# Shaping a minibinder against a cold-shock domain protein

The starting design is a helical minibinder of 92 residues that rests its second and fourth helices against the target, a cold-shock domain (CSD) protein from Actinomycetes.

The target sequence, which may be one domain of the full protein: MRNVEGTCVWWSDEDGWGALRSDDVESEVFAHFANLSMDGYHTLQPGNRVRFDVEPYPSGQDGFFFRAHDVTPI

The starting binder: QSFEEQILEIIKEFVKELGKAKTEKDKKYVVNKYGLKLAEVIDSMDPNEAQKIHDKYAKDVIKAAKNAEEKKFVERFFRIFKMLVNIALASQ

Co-folded model of the target and the binder:
Amino acid sequence: MRNVEGTCVWWSDEDGWGALRSDDVESEVFAHFANLSMDGYHTLQPGNRVRFDVEPYPSGQDGFFFRAHDVTPI
Amino acid sequence: QSFEEQILEIIKEFVKELGKAKTEKDKKYVVNKYGLKLAEVIDSMDPNEAQKIHDKYAKDVIKAAKNAEEKKFVERFFRIFKMLVNIALASQ
Repeated sequence: MRNVEGTCVWWSDEDGWGALRSDDVESEVFAHFANLSMDGYHTLQPGNRVRFDVEPYPSGQDGFFFRAHDVTPI
Repeated sequence: QSFEEQILEIIKEFVKELGKAKTEKDKKYVVNKYGLKLAEVIDSMDPNEAQKIHDKYAKDVIKAAKNAEEKKFVERFFRIFKMLVNIALASQ
């Protein structure tokens, strides 16, 4: 699934990852700081609007069934 | 250059730059920057090998930290390393 729009639900800057949400995806989406397409310091804040690609998360790690890549602030 | 040598070089540069950073903000920047470099290498290698490298060096590098403040950020870096390995293992 490509170019999904959504929002950051929560983010742990210390751990370098968080959860995204979109109306186009049935559950929360895992993202880590290296998935972010941005300059400088890679982090998000709750409520930040983002665009991203979504793929299945094969092992369902930490309760996620989806993971993001190419996460871009909008 | 082997993946182990690439990762060791990243760890070495991380520790050097962390020691130069004076503020908490700058130390977080160093962790983030070298975490990104580490992510690139781990993405291109066998995650089982990456796990072995993490396990081989983490304790010694953390123990070698010069003070409690630096130790905090070294520990943070290796938590990120472990997370990247775990994500790669889950994606097999």

On the binder's helix 2, Lys28 and Asn32 lie against target Tyr41, while Leu36 meets target Phe33, Ala34 and His42. On helix 4, Ile80, Met83 and Ile87 cover an aromatic patch formed by target Trp17, Phe30, His32 and Phe33. Polar contacts flank this patch: binder Arg76 and Arg79 form salt bridges with target Asp13 and Glu14, and binder Ser91 hydrogen-bonds to target Arg67.

All structures and binding changes here are computed rather than measured, and reflect how a structure prediction model judges each interface. Every mutant is built on and compared with the best design so far, called the template.

## 1. What does L84F do beside the aromatic patch?

Binder Leu84, on helix 4, only grazes target His32 and Phe33. With phenylalanine in its place, predicted binding is about the same, and the template keeps leucine.

The ring settles against target His32, Phe33 and Ala34. Meanwhile, target Phe33 gains contact with binder Asn32 and loses it with binder Met83, so the gains and losses may cancel.

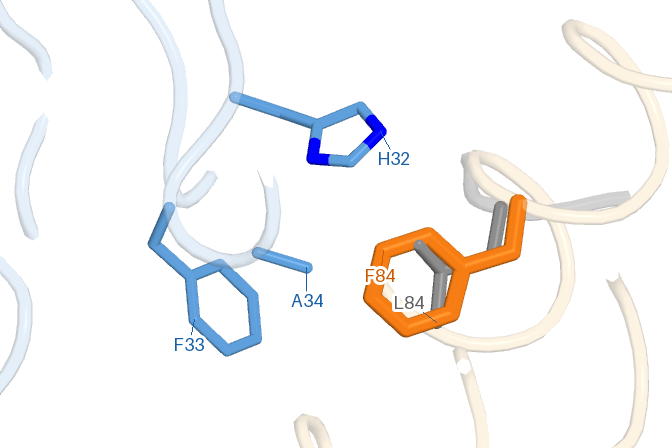
L84F near target His32, Phe33 and Ala34, with the old side chain in gray, the new one in orange and target residues in blue. Here and below, any dashes link polar atoms that lie close in one sampled model; the text goes by what most predictions agree on, which may be fewer bonds.

## 2. How does the interface respond to N32F?

Binder Asn32, on helix 2, touches target Tyr41 and His42 and hydrogen-bonds to the His42 backbone. Changing it to phenylalanine is predicted to impair binding severely.

The ring keeps both neighbors and reaches target Phe33, but cannot form the hydrogen bond. The salt bridge from binder Arg76 to target Asp13 also disappears. These polar losses probably outweigh the gains, which include contacts from binder Ala90 to target Tyr57 and Ser59.

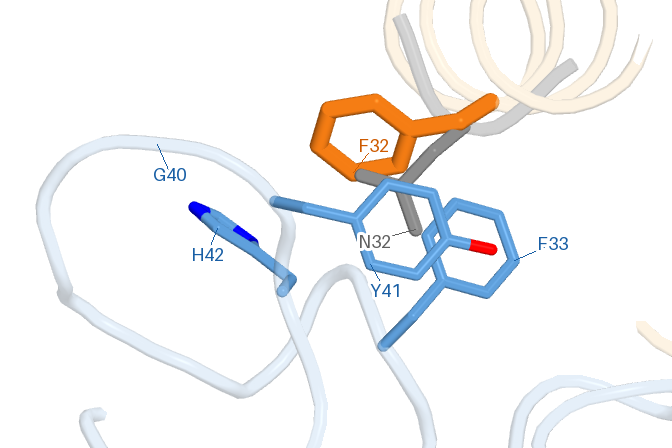
N32F beside target Phe33, Tyr41 and His42.

## 3. What about N32V at the same site?

This mutant trades binder Asn32, and its bond to the target His42 backbone, for a small, branched valine. Predicted binding falls sharply.

The model cannot place this mutant reliably, so there are no new contacts to interpret. Loss of the hydrogen-bonding amide is a plausible cause.

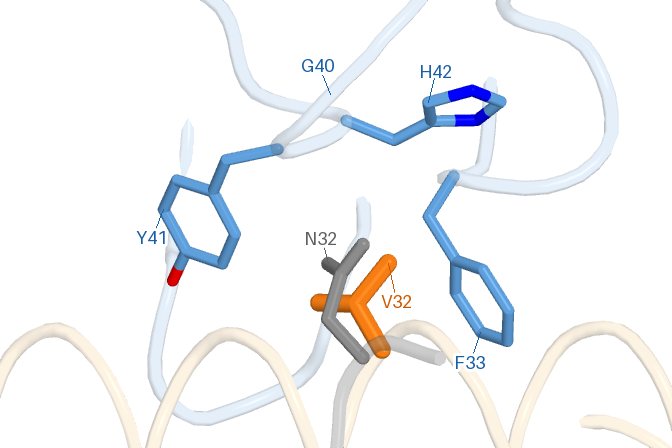
N32V with target Phe33, Tyr41 and His42.

## 4. What follows from M83L?

Binder Met83, on helix 4, spans target Trp17, His32 and Phe33. Leucine leaves predicted binding essentially unchanged, so methionine stays.

Of those partners, the shorter side chain retains only Trp17. The other contacts from this position appear dispensable, at least in this template.

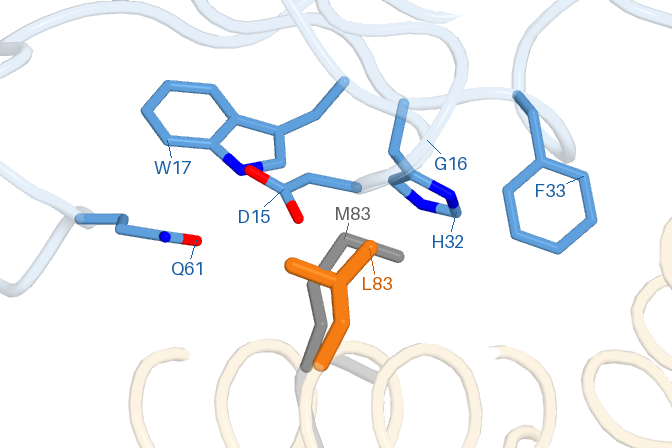
M83L among target Trp17, His32 and Phe33.

## 5. Does Q51K make a difference?

Binder Gln51 sits on helix 3 and has no consistent contact with the target. Lysine is predicted to make no real difference and is not adopted.

It finds no lasting partner either, so its charge is probably too distant to matter.

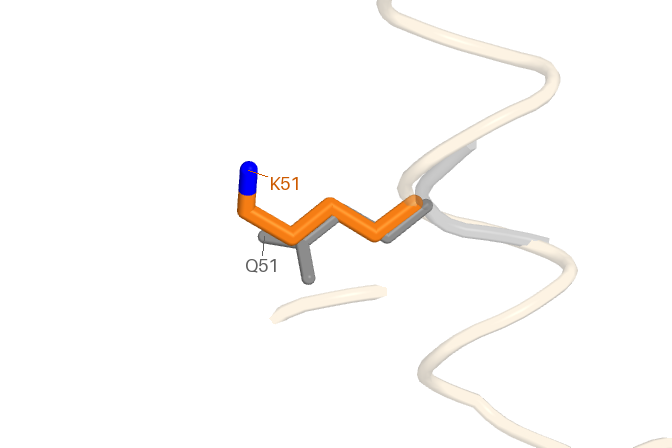
Q51K, with no target residue near enough to draw.

## 6. Where does N32Q lead?

Binder Asn32 lies against target Tyr41 and bonds to the backbone of target His42. Glutamine carries the same amide on a chain one carbon longer. The change is predicted to improve binding, and N32Q joins the template.

Gln32 preserves the hydrogen bond and the existing packing while also reaching target Phe33. Phenylalanine reaches that ring too, so the advantage likely lies in adding the contact while keeping the bond.

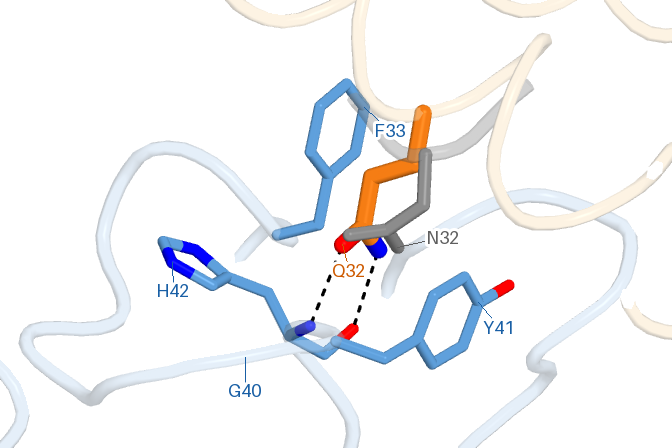
N32Q alongside target Phe33, Tyr41 and His42.

## 7. How does I80M fare?

On helix 4, binder Ile80 rests on target Phe33. Methionine is predicted to improve binding here, so the template now carries N32Q/I80M.

Met80 has the same partner, and the contacts alone do not explain the gain. Its flexible, unbranched chain may fit the aromatic ring more comfortably.

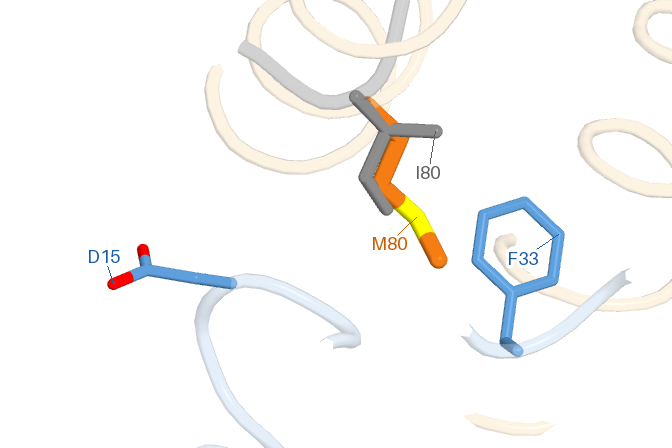
I80M near target Asp15 and Phe33.

## 8. What happens when A90S adds a hydroxyl?

Binder Ala90, near the end of helix 4, brushes target Tyr57 and Pro58. Predicted binding holds level with serine, and alanine remains.

Ser90 makes only glancing contact with target Tyr57, Ser59 and Arg67. Its hydroxyl apparently finds no firm hydrogen bond.

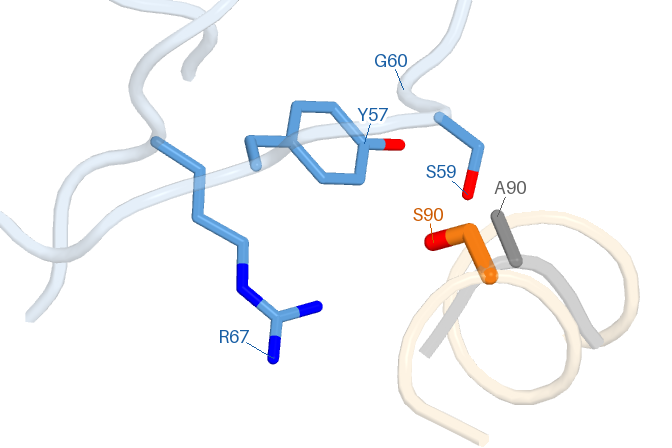
A90S with target Tyr57, Ser59 and Arg67.

## 9. What is the effect of L84M?

In the current template, binder Leu84 sits against target Phe33. Methionine is predicted to impair binding and is set aside.

Met84 touches target His32 and Phe33, while binder Met83 loses both. The neighboring methionines may compete for space. However, M83L sheds the same contacts with no predicted cost, so their loss is not a full explanation.

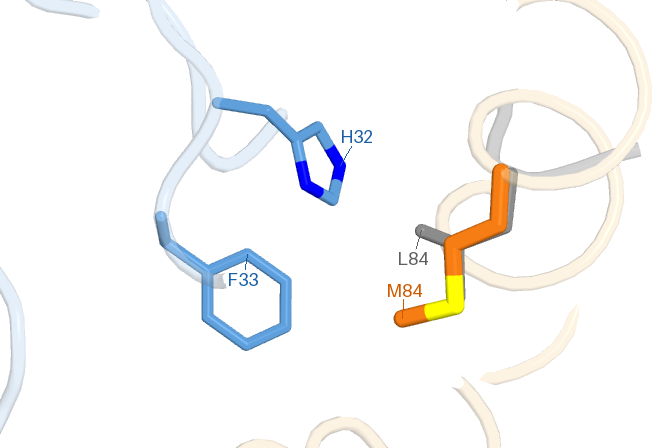
L84M beside target His32 and Phe33.

## 10. How does L36Y sit on helix 2?

Binder Leu36 nestles among target Phe33, Ala34 and His42. A tyrosine here is predicted to impair binding greatly.

Tyr36 keeps only the contact with target Ala34. The long, rigid side chain probably cannot enter the space that leucine fills, so it covers less of the target despite its size.

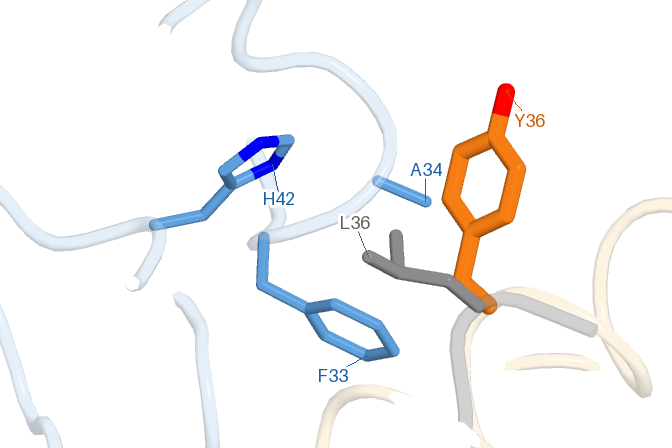
L36Y among target Phe33, Ala34 and His42.

## 11. What comes of adding a ring with G35F?

Binder Gly35, on helix 2, has no side chain and just skims target Phe33. Introducing phenylalanine brings a large drop in predicted binding.

The ring meets target His32 and Phe33, and binder Met83 gains target Phe30. But binder Leu36 loses target His42, and binder Arg76 loses its salt bridge and hydrogen bond to target Asp13. The ring seems to wedge established contacts apart.

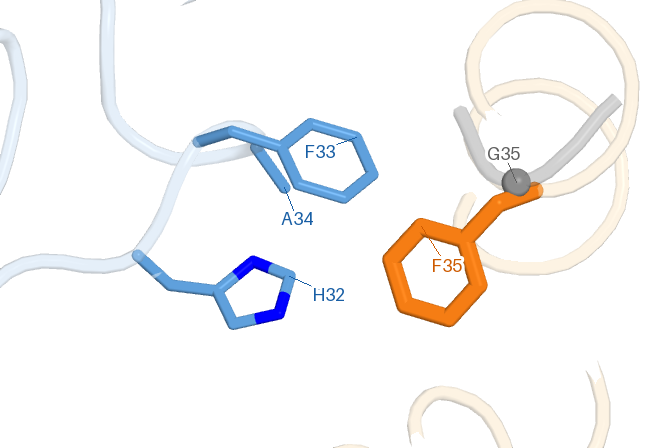
G35F near target His32, Phe33 and Ala34.

## 12. What happens when K28G removes a side chain?

On helix 2 of the template, Lys28 lies along target Tyr41 and forms a salt bridge with target Asp13. The glycine mutant is predicted to bind less well, so lysine stays.

Gly28 hardly reaches Tyr41, though binder Tyr29 now leans on it. Target Asp13 loses its salt bridges to both Lys28 and Arg76 of the binder, and binder Gln32 slips off target Phe33. Lysine likely helps hold this region together through both charge and length.

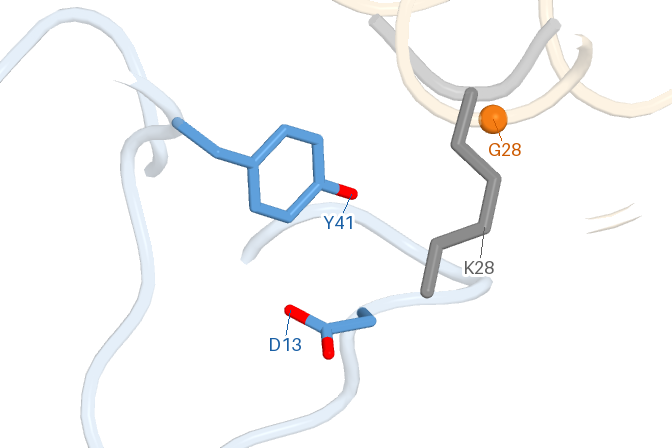
K28G with target Asp13 and Tyr41.

## 13. Does Y29E shift the balance?

Next along helix 2, binder Tyr29 has only a faint contact with target Tyr41. Glutamate is predicted neither to improve nor to impair binding, and the template is unchanged.

Glu29 is just as loosely associated with that ring, suggesting a tolerant position at the rim of the interface.

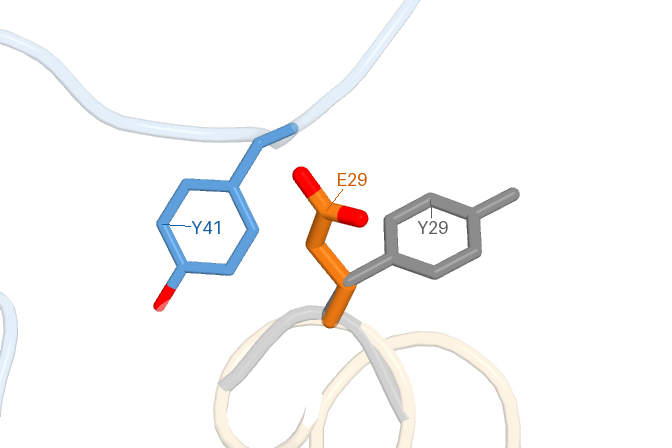
Y29E beside target Tyr41.

## 14. How does G35L compare with glycine?

This time binder Gly35, with its light touch on target Phe33, becomes leucine. Predicted binding is much as before, and glycine is retained.

Leu35 presses against Phe33. Binder Arg79 adds packing and a backbone hydrogen bond at target Glu14, and binder Met80 reaches target Asp15. Leucine appears to fit where phenylalanine is too bulky, though the contacts do not reveal why these additions bring no gain.

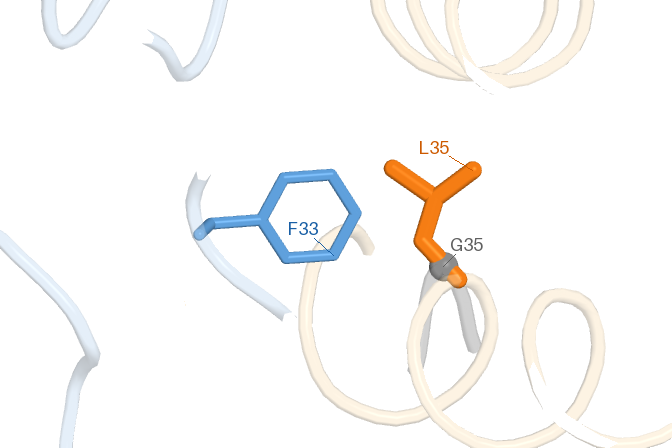
G35L next to target Phe33.

## 15. What does trimming a carbon with I87V do?

Binder Ile87, on helix 4, covers target Phe30 and His32. The smaller valine is predicted to improve binding, making N32Q/I80M/I87V the template.

Val87 keeps both partners and adds target Arg67. Binder Leu84 also gains target His32, and binder Tyr29 gains target Tyr41. Less bulk may let the helices settle closer to the target.

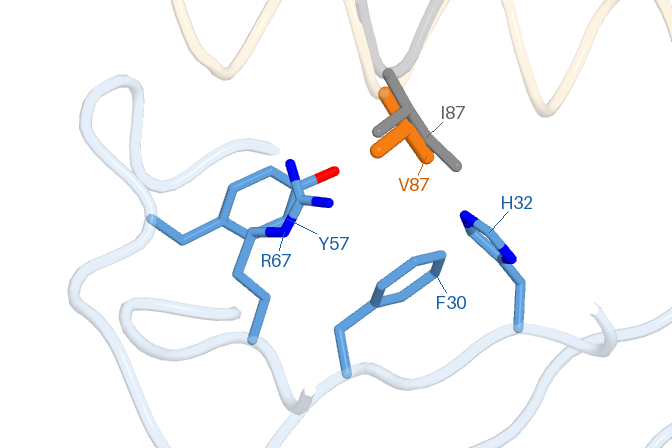
I87V among target Phe30, His32, Tyr57 and Arg67.

## 16. How does the target receive M80H?

Binder Met80 lies on target Phe33, and this change replaces its flexible chain with a polar ring. Histidine is predicted to impair binding, so methionine is kept.

His80 still touches Phe33, reaches target Asp15 and hydrogen-bonds to the backbone of target Glu14. Although binder Met83 gains target Phe30, it and Leu84 both lose target Phe33, and binder Val87 loses target His32. The new bond probably cannot repay that disturbed packing.

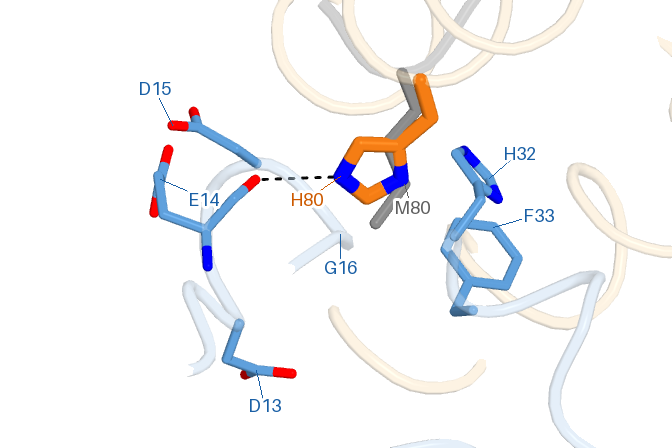
M80H with target Glu14, Asp15, His32 and Phe33.

## 17. What does M83F bring to the aromatic patch?

In this template, binder Met83 contacts target His32 and Phe33. With phenylalanine, predicted binding is far weaker.

Phe83 touches target Trp17, Phe30, His32 and Gln61, but no longer Phe33. Binder Leu84 loses target Phe33 too, and binder Val87 loses target His32. Since leucine is tolerated here in the starting design, the likely problem is a rigid ring that props its neighbors away from the surface.

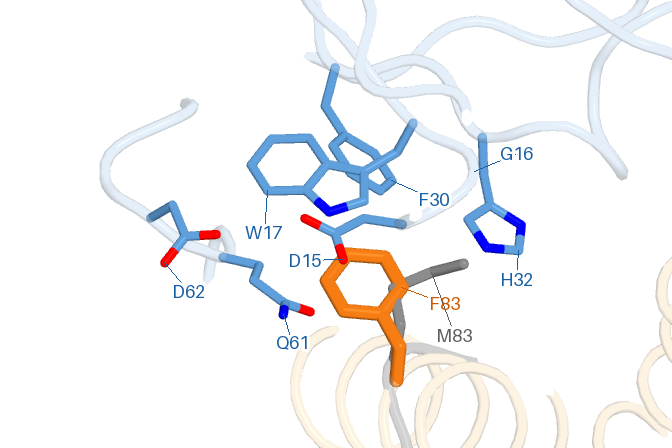
M83F among target Trp17, Phe30, His32 and Gln61.

## 18. How does Q32W play out?

Binder Gln32 contacts target Phe33, Tyr41 and His42 and bonds to the His42 backbone. Tryptophan is predicted to impair binding heavily, and glutamine stays.

Trp32 lies against target Gly40, Tyr41 and His42, without the hydrogen bond or the Phe33 contact. Binder Lys28 and Tyr29 also lose their hold on target Tyr41. Together with the other mutants here, this suggests that the site needs a well-placed amide.

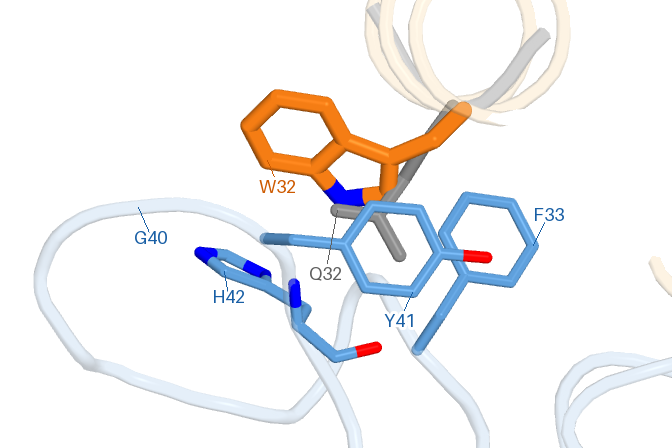
Q32W beside target Phe33, Gly40, Tyr41 and His42.

## The resulting design

The best design is N32Q/I80M/I87V. It is predicted to bind far better than the starting design, and its interface is modelled with confidence.

Its sequence: QSFEEQILEIIKEFVKELGKAKTEKDKKYVVQKYGLKLAEVIDSMDPNEAQKIHDKYAKDVIKAAKNAEEKKFVERFFRMFKMLVNVALASQ

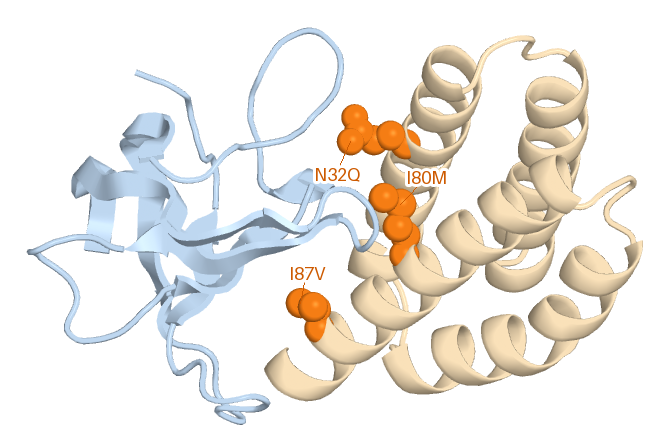
The whole final complex, with the target in pale blue, the binder in pale orange and the N32Q/I80M/I87V side chains as orange spheres.

## What this target wants from a binder

On helix 2, the predictions favor an amide at binder position 32 that bonds to the target His42 backbone, preferably glutamine, which also reaches target Phe33. Leucine suits position 36, and lysine at 28 serves both target Asp13 and Tyr41.

On helix 4, they favor nonaromatic, hydrophobic side chains over target Phe30, His32 and Phe33: methionine at 80, methionine or perhaps leucine at 83, leucine at 84 and a compact valine at 87. Around this core, binder Arg76 and Arg79 pair with the target's acidic loop from Asp13 to Asp15, the binder's Ala90 backbone bonds to target Ser59, and binder Ser91 bonds to target Arg67. The roles of the binder's two arginines and Ser91 rest on modelled contacts alone, since no mutant changes them.

The predictions argue against aromatic rings at binder positions 32, 35, 36 and 83, and against glycine at 28, histidine at 80 and methionine at 84. Although this target's surface is rich in rings, adding a ring to the binder often costs contacts elsewhere, so each change is best judged by what happens to its neighbors as well.